The target was translation initiation factor 2 subunit beta from a Candidatus Bathyarchaeota archaeon.

Target sequence: MVTLSYREMLRRAYSRLPKKRVARATRFEVPAPMVTVVGGRTILHNFKDICEAMNRQPKHFLKYLSREMGAPAVAEDDRAIFKGRFGEDTFRKLIERYVKEYVICPVCKRPDTVLVKEKRLMFLVCEACGAKSSVSRIR

Starting nanobody, numbered sequentially along the chain: EVQLVESGGGLVQAGGSLGLSCSASGLTSSINSMGWYRQAPGKQREFVARIKNNGGTRYADTVKGRFTISRDNAKNTVYLQMNSLKPEDTAVYYCSSITFDFDEYWGQGTLVTVSS

All structures and binding effects described here were predicted by computation, not measured.

## Candidate 1

Three binder substitutions, Arg58 to Leu, Phe100 to Tyr and Phe102 to Gly, left this candidate far behind the starting design in the prediction. It could not be placed reliably on the target. Arg58 in CDR2 had formed a salt bridge with target Asp112, while in CDR3, Phe100 had touched target Gln57 and Phe102 had nestled among target Gln57, His60, Leu115, Val116 and Met122. Removing the Phe102 ring was a plausible cause, though not an isolated one.

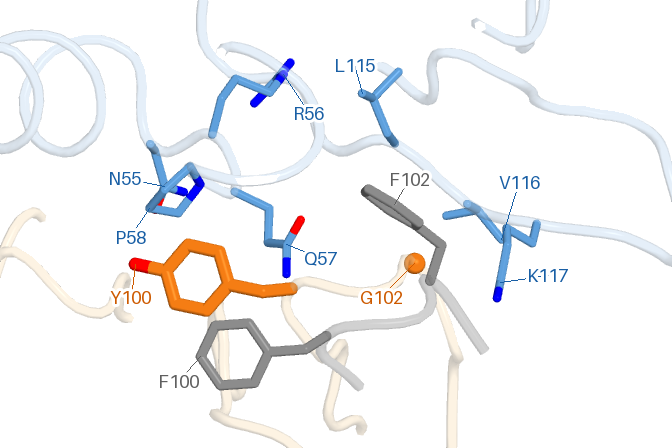
Phe102 to Gly and Phe100 to Tyr near target Gln57, Leu115 and Val116, with old side chains gray, new ones orange and target residues blue. Throughout, dashed lines are the polar contacts of just the one model drawn; the text counts only contacts that most of the models share.

## Candidate 2

Arg58 to Asn alone left the modelled interface about as good as before. A hydrogen bond to target Glu127 replaced the salt bridge with target Asp112, suggesting that the bridge was dispensable. The starting design remained the running best.

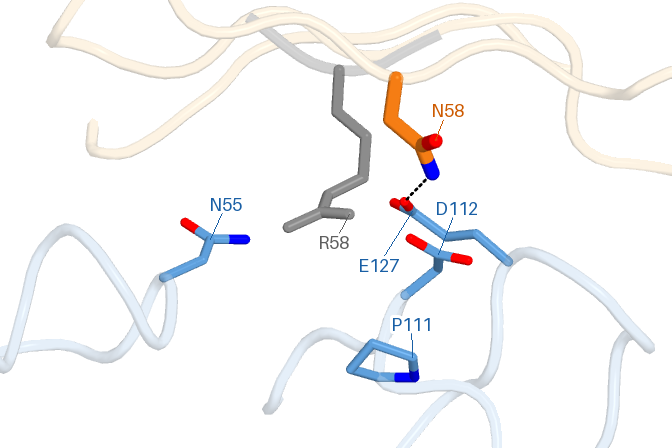
Arg58 to Asn near target Asp112 and Glu127.

## Candidate 3

With Phe102 to Gln, the nanobody was expected to be a much weaker binder. Glutamine kept the backbone hydrogen bond with target Lys117 but lost contact with target His60, Leu115 and Val116. A flexible polar side chain probably filled this partly hydrophobic site less well than a ring.

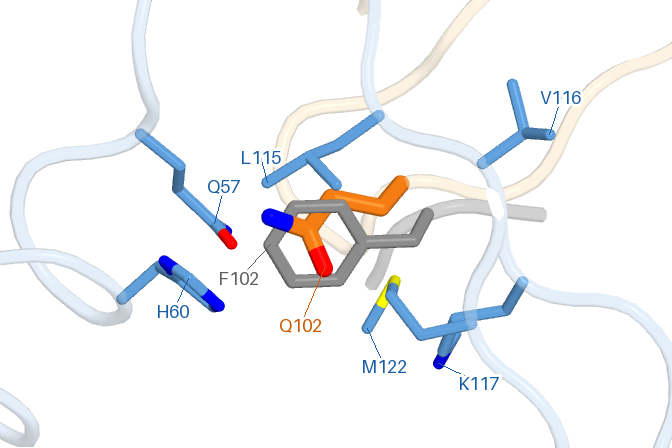
Phe102 to Gln among target His60, Leu115, Val116 and Lys117.

## Candidate 4

Phe102 to Arg made the modelled interface deteriorate sharply. No dependable binding arrangement emerged. Arginine was large, but its positive charge presumably suited neither the nonpolar surface that the ring had covered nor the neighbouring target lysines.

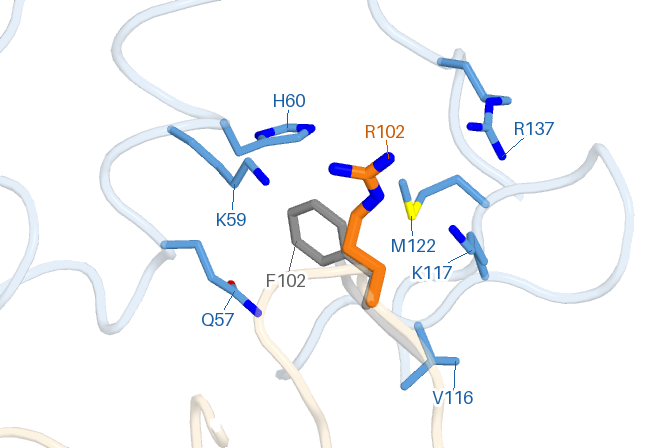
Phe102 to Arg, overlaid on the earlier pose, near target Lys59, His60 and Lys117.

## Candidate 5

A candidate combining Arg50 to Leu, Phe100 to Tyr and Asp103 to Asn came out far behind in the prediction. Its position on the target was uncertain. Arg50 in CDR2 had lain against target Val114 and paired with target Glu127, and Asp103 in CDR3 had paired with target Lys117. Losing either charge could have mattered.

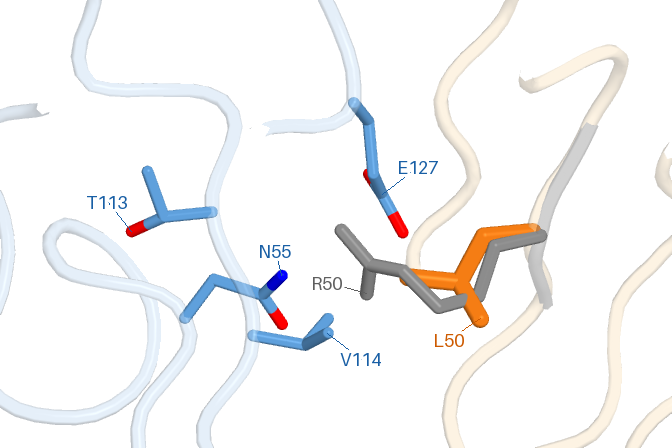
Arg50 to Leu, overlaid on the earlier pose, near target Val114 and Glu127.

## Candidate 6

Asn32 to Asp, in CDR1, improved the modelled interface. Asparagine had simply rested against target Gln57, whereas aspartate also hydrogen-bonded to it, and the nanobody shifted on the target. A carboxylate is a good acceptor for a glutamine amide, which may explain the gain. This became the running best.

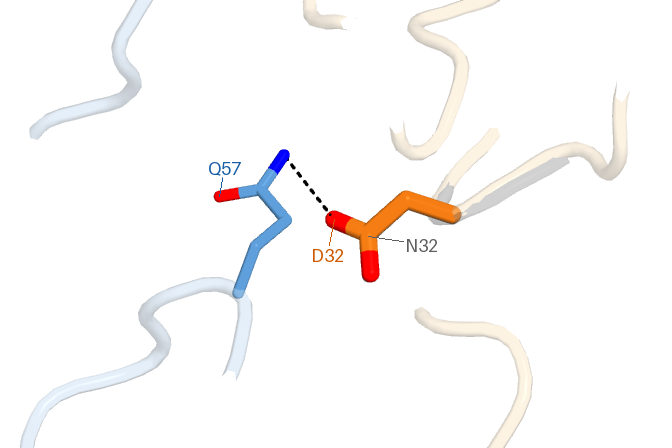
Asn32 to Asp beside target Gln57, with the old binder overlaid on the new pose.

## Candidate 7

Adding Lys52 to Phe, Phe100 to Tyr and Phe102 to Trp gave what was expected to be a stronger binder. In CDR2, Phe52 kept the lysine's contact with target Asn55 but not its hydrogen bond. Phe100 had only grazed target Gln57 and Lys59 in the running best, whereas Tyr100 made backbone hydrogen bonds with both. The larger Trp102 ring retained the phenylalanine's contacts and also lay against target Lys59 and Lys117.

The nanobody shifted again, bringing its Tyr37 against target Glu127 and its Asn54 against target Glu52. Its Arg58 exchanged the salt bridge with target Asp112 for a hydrogen bond to the backbone of target Thr113. All three substitutions were carried forward, their individual shares unresolved.

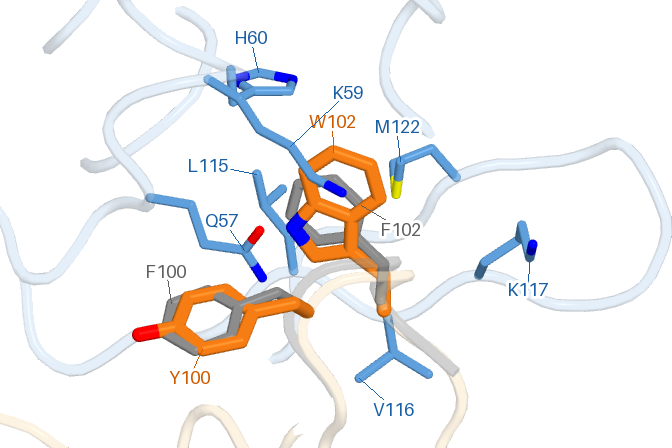
Phe102 to Trp and Phe100 to Tyr near target Gln57, Lys59, His60 and Lys117.

## Candidate 8

After Arg50 to Phe, Tyr100 to Leu and Asp101 to Ser, the modelled interface deteriorated greatly. The complex could not be modelled with confidence. The substitutions removed the charges that had paired Arg50 with target Glu127 and Asp101 with target Lys59, along with the ring beside target Gln57, so no single loss could be blamed.

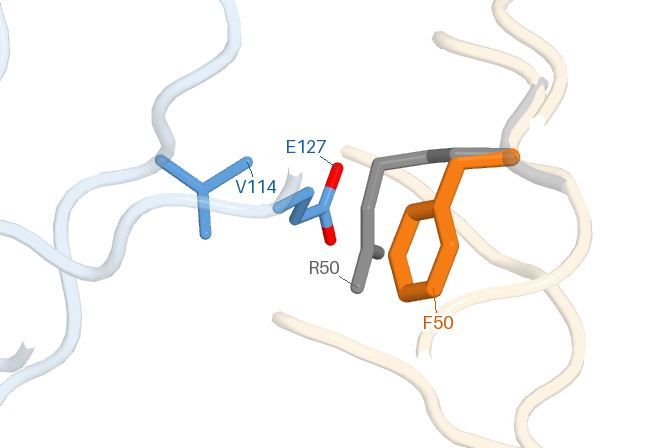
Arg50 to Phe, overlaid on the earlier pose, near target Val114 and Glu127.

## Candidate 9

The reversions Asp32 to Asn, Tyr100 to Phe and Trp102 to Phe came out level with the running best in the prediction. The hydrogen bonds of Asp32 and Tyr100 disappeared, as did the tryptophan's extra reach. Only Phe52 now distinguished this candidate from the start, suggesting that it supplied much of the gain, although its contact with target Asn55 did not explain why. The running best was retained.

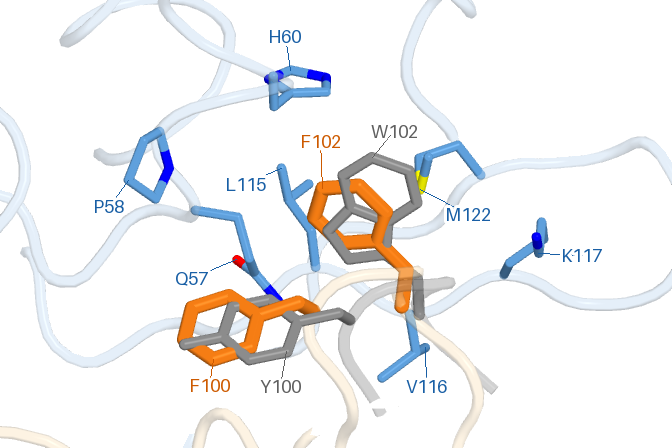
Trp102 to Phe and Tyr100 to Phe near target Gln57, His60 and Met122.

## Candidate 10

Arg50 to Phe, Phe52 to Tyr and Ile98 to Val together yielded a much weaker predicted binder. No convincing placement was found. Tyrosine added a hydroxyl near target Asn55, and valine shortened a CDR3 side chain that had touched target Val114 and Val116. Both were modest changes beside the loss of Arg50, the likelier cause.

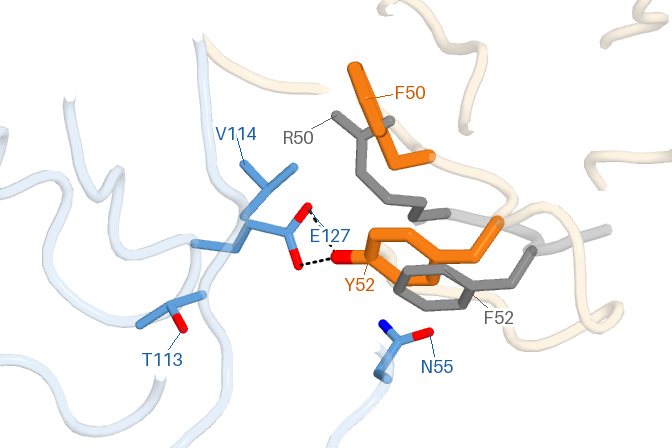
Phe52 to Tyr and Arg50 to Phe near target Asn55, Val114 and Glu127.

## Candidate 11

The combination of Arg50 to Phe, Phe52 to Met and Asn54 to Val fell far behind in the prediction. Its binding geometry was unresolved. It lacked the arginine paired with target Glu127, the ring against target Asn55 and the polar group beside target Glu52, and their effects could not be separated.

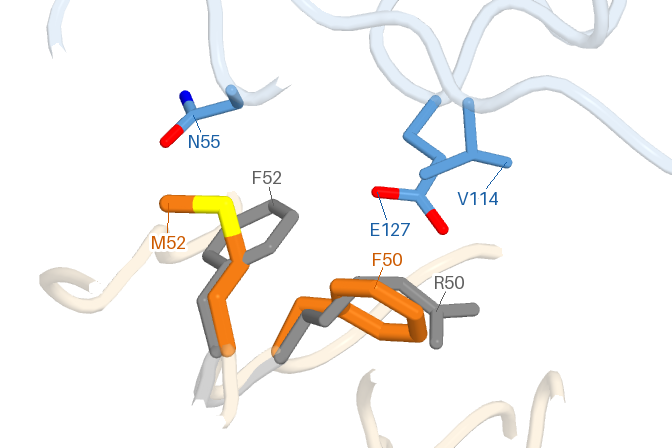
Arg50 to Phe and Phe52 to Met, overlaid on the earlier pose, near target Asn55 and Glu127.

## Candidate 12

Arg50 to Leu on its own caused a large deterioration of the modelled interface. The nanobody again had no reliable placement. Leucine could in principle cover target Val114 but could not pair with target Glu127, which pointed to that salt bridge as an anchor. Losing Arg50 might therefore have sufficed to explain the earlier candidates that lacked it.

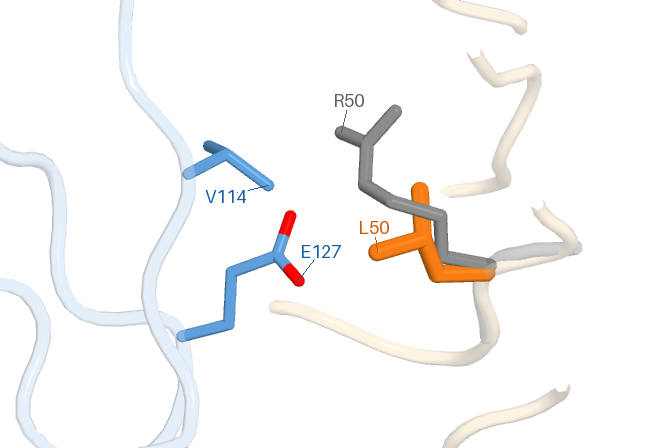
Arg50 to Leu, overlaid on the earlier pose, beside target Val114 and Glu127.

## Candidate 13

With Phe52 to Pro, Arg58 to Asn and Tyr100 to Arg, the nanobody was expected to be a far weaker binder. Proline hardly reached target Asn55. Asn58 still touched target Asp112 but lost the arginine's hydrogen bond to target Thr113 and its salt bridge with target Glu127. Arg100 kept the backbone hydrogen bonds but put a positive charge near target Lys59. Binder Tyr37 and Thr99 also lost contacts. Because Asn58 had been tolerated in the starting design, the other two substitutions seemed the likelier causes.

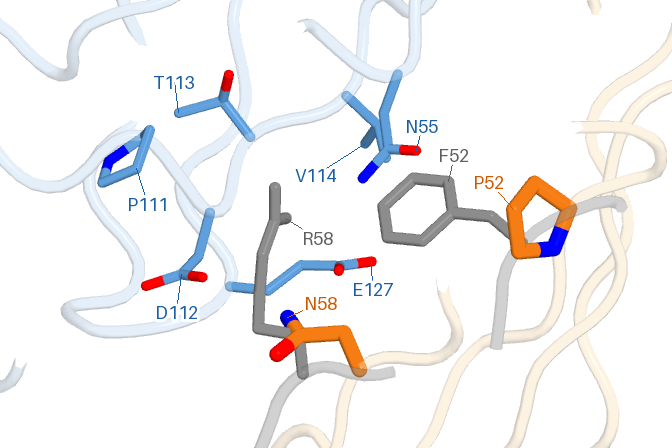
Arg58 to Asn and Phe52 to Pro near target Asn55, Asp112, Thr113 and Glu127.

## Candidate 14

Glu104 to Leu, in CDR3, made no appreciable difference in the prediction. Leucine preserved the contact with target Val116 and removed a negative charge close to target Glu118. That repulsion apparently cost little, and the substitution was not carried forward.

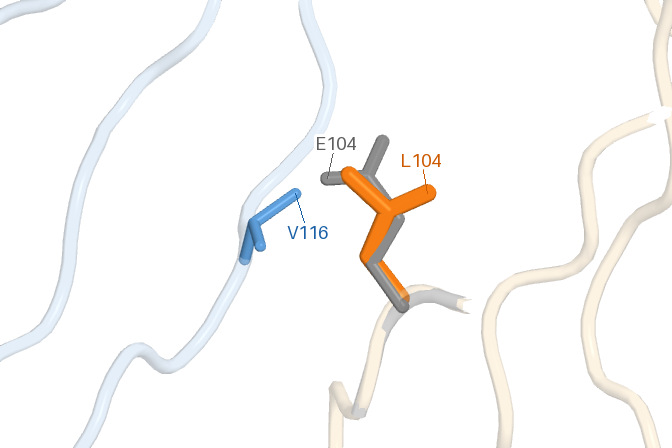
Glu104 to Leu beside target Val116.

## Candidate 15

The modelled interface held roughly steady with Met34 to Thr, Trp102 to Phe and Glu104 to Gln. Position 34 in CDR1 made no lasting target contact with either residue. Phe102 covered most of the tryptophan's site, and Gln104 still touched target Val116. Binder Tyr37 and Tyr100 lost some contacts, and binder Arg58 and Lys64 neared target arginines, without evident net cost. The running best stood.

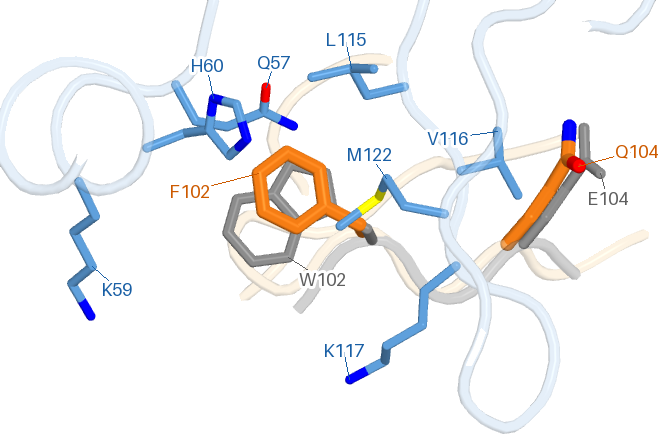
Trp102 to Phe and Glu104 to Gln near target His60, Val116 and Met122.

## Candidate 16

Arg50 to Lys, Asn54 to Gly and Ile98 to Leu put the candidate far behind in the prediction. No trustworthy complex resulted. Lysine kept the charge but may have lacked the reach and hydrogen-bonding geometry needed at target Glu127. Removing the side chain beside target Glu52, or altering the branching against target Val114 and Val116, could also have contributed.

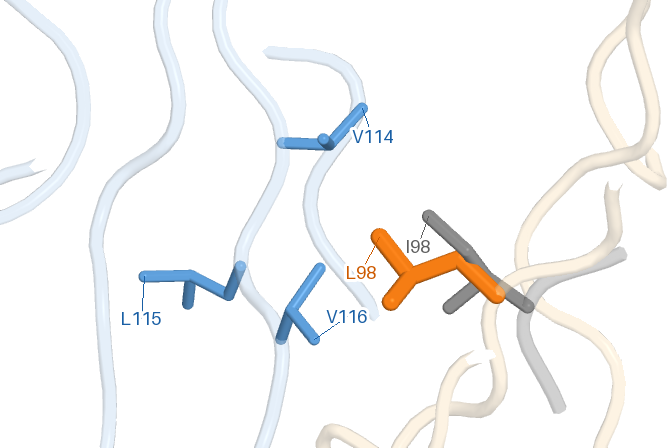
Ile98 to Leu, overlaid on the earlier pose, near target Val114, Leu115 and Val116.

## Candidate 17

With Asn53 to Ser, in CDR2, the nanobody was expected to bind about as well as the running best. Neither residue made steady contact with the target, and the substitution was not kept.

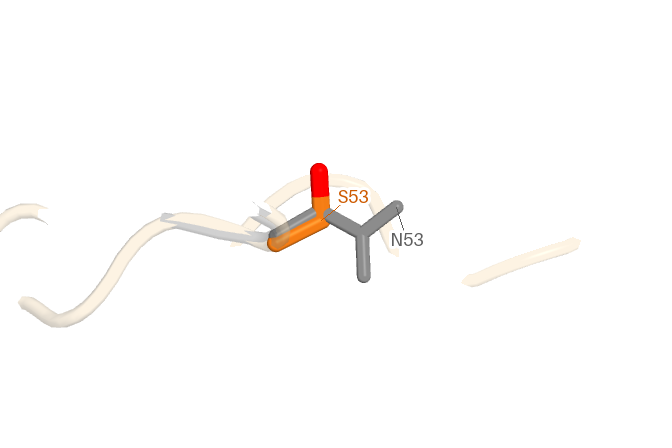
Asn53 to Ser, with no target residue close enough to be drawn.

## What the predictions favored

Candidate 7 was the best design overall and came out far ahead of the start in the prediction, with a confidently modelled interface. It carried Asn32 to Asp, Lys52 to Phe, Phe100 to Tyr and Phe102 to Trp.

Final sequence: EVQLVESGGGLVQAGGSLGLSCSASGLTSSIDSMGWYRQAPGKQREFVARIFNNGGTRYADTVKGRFTISRDNAKNTVYLQMNSLKPEDTAVYYCSSITYDWDEYWGQGTLVTVSS

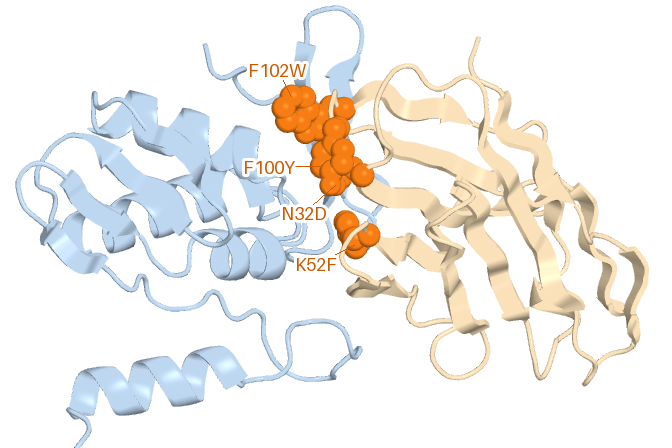
The final complex, with the target pale blue, the binder pale orange and side chains that differ from the start as orange spheres.

The predictions most clearly favored arginine at binder position 50, against target Val114 and Glu127, and an aromatic ring, Phe or Trp, at position 102, against target His60, Leu115, Val116 and Met122. Phe52 beside target Asn55 appeared valuable. Asp32 helped at target Gln57 but seemed dispensable once Phe52 was present, and either Phe or Tyr served at position 100.

Binder Ile98 against the target valines, and Asp101 and Asp103 paired with target Lys59 and Lys117, belonged to the best interface but were never tested alone. Positions 53 and 104 tolerated the substitutions tried, as did position 58 in the starting design. The predictions argued against replacing Arg50, exchanging the ring at position 102 for a polar or charged side chain and, more tentatively, placing proline at position 52 or a positive charge at position 100.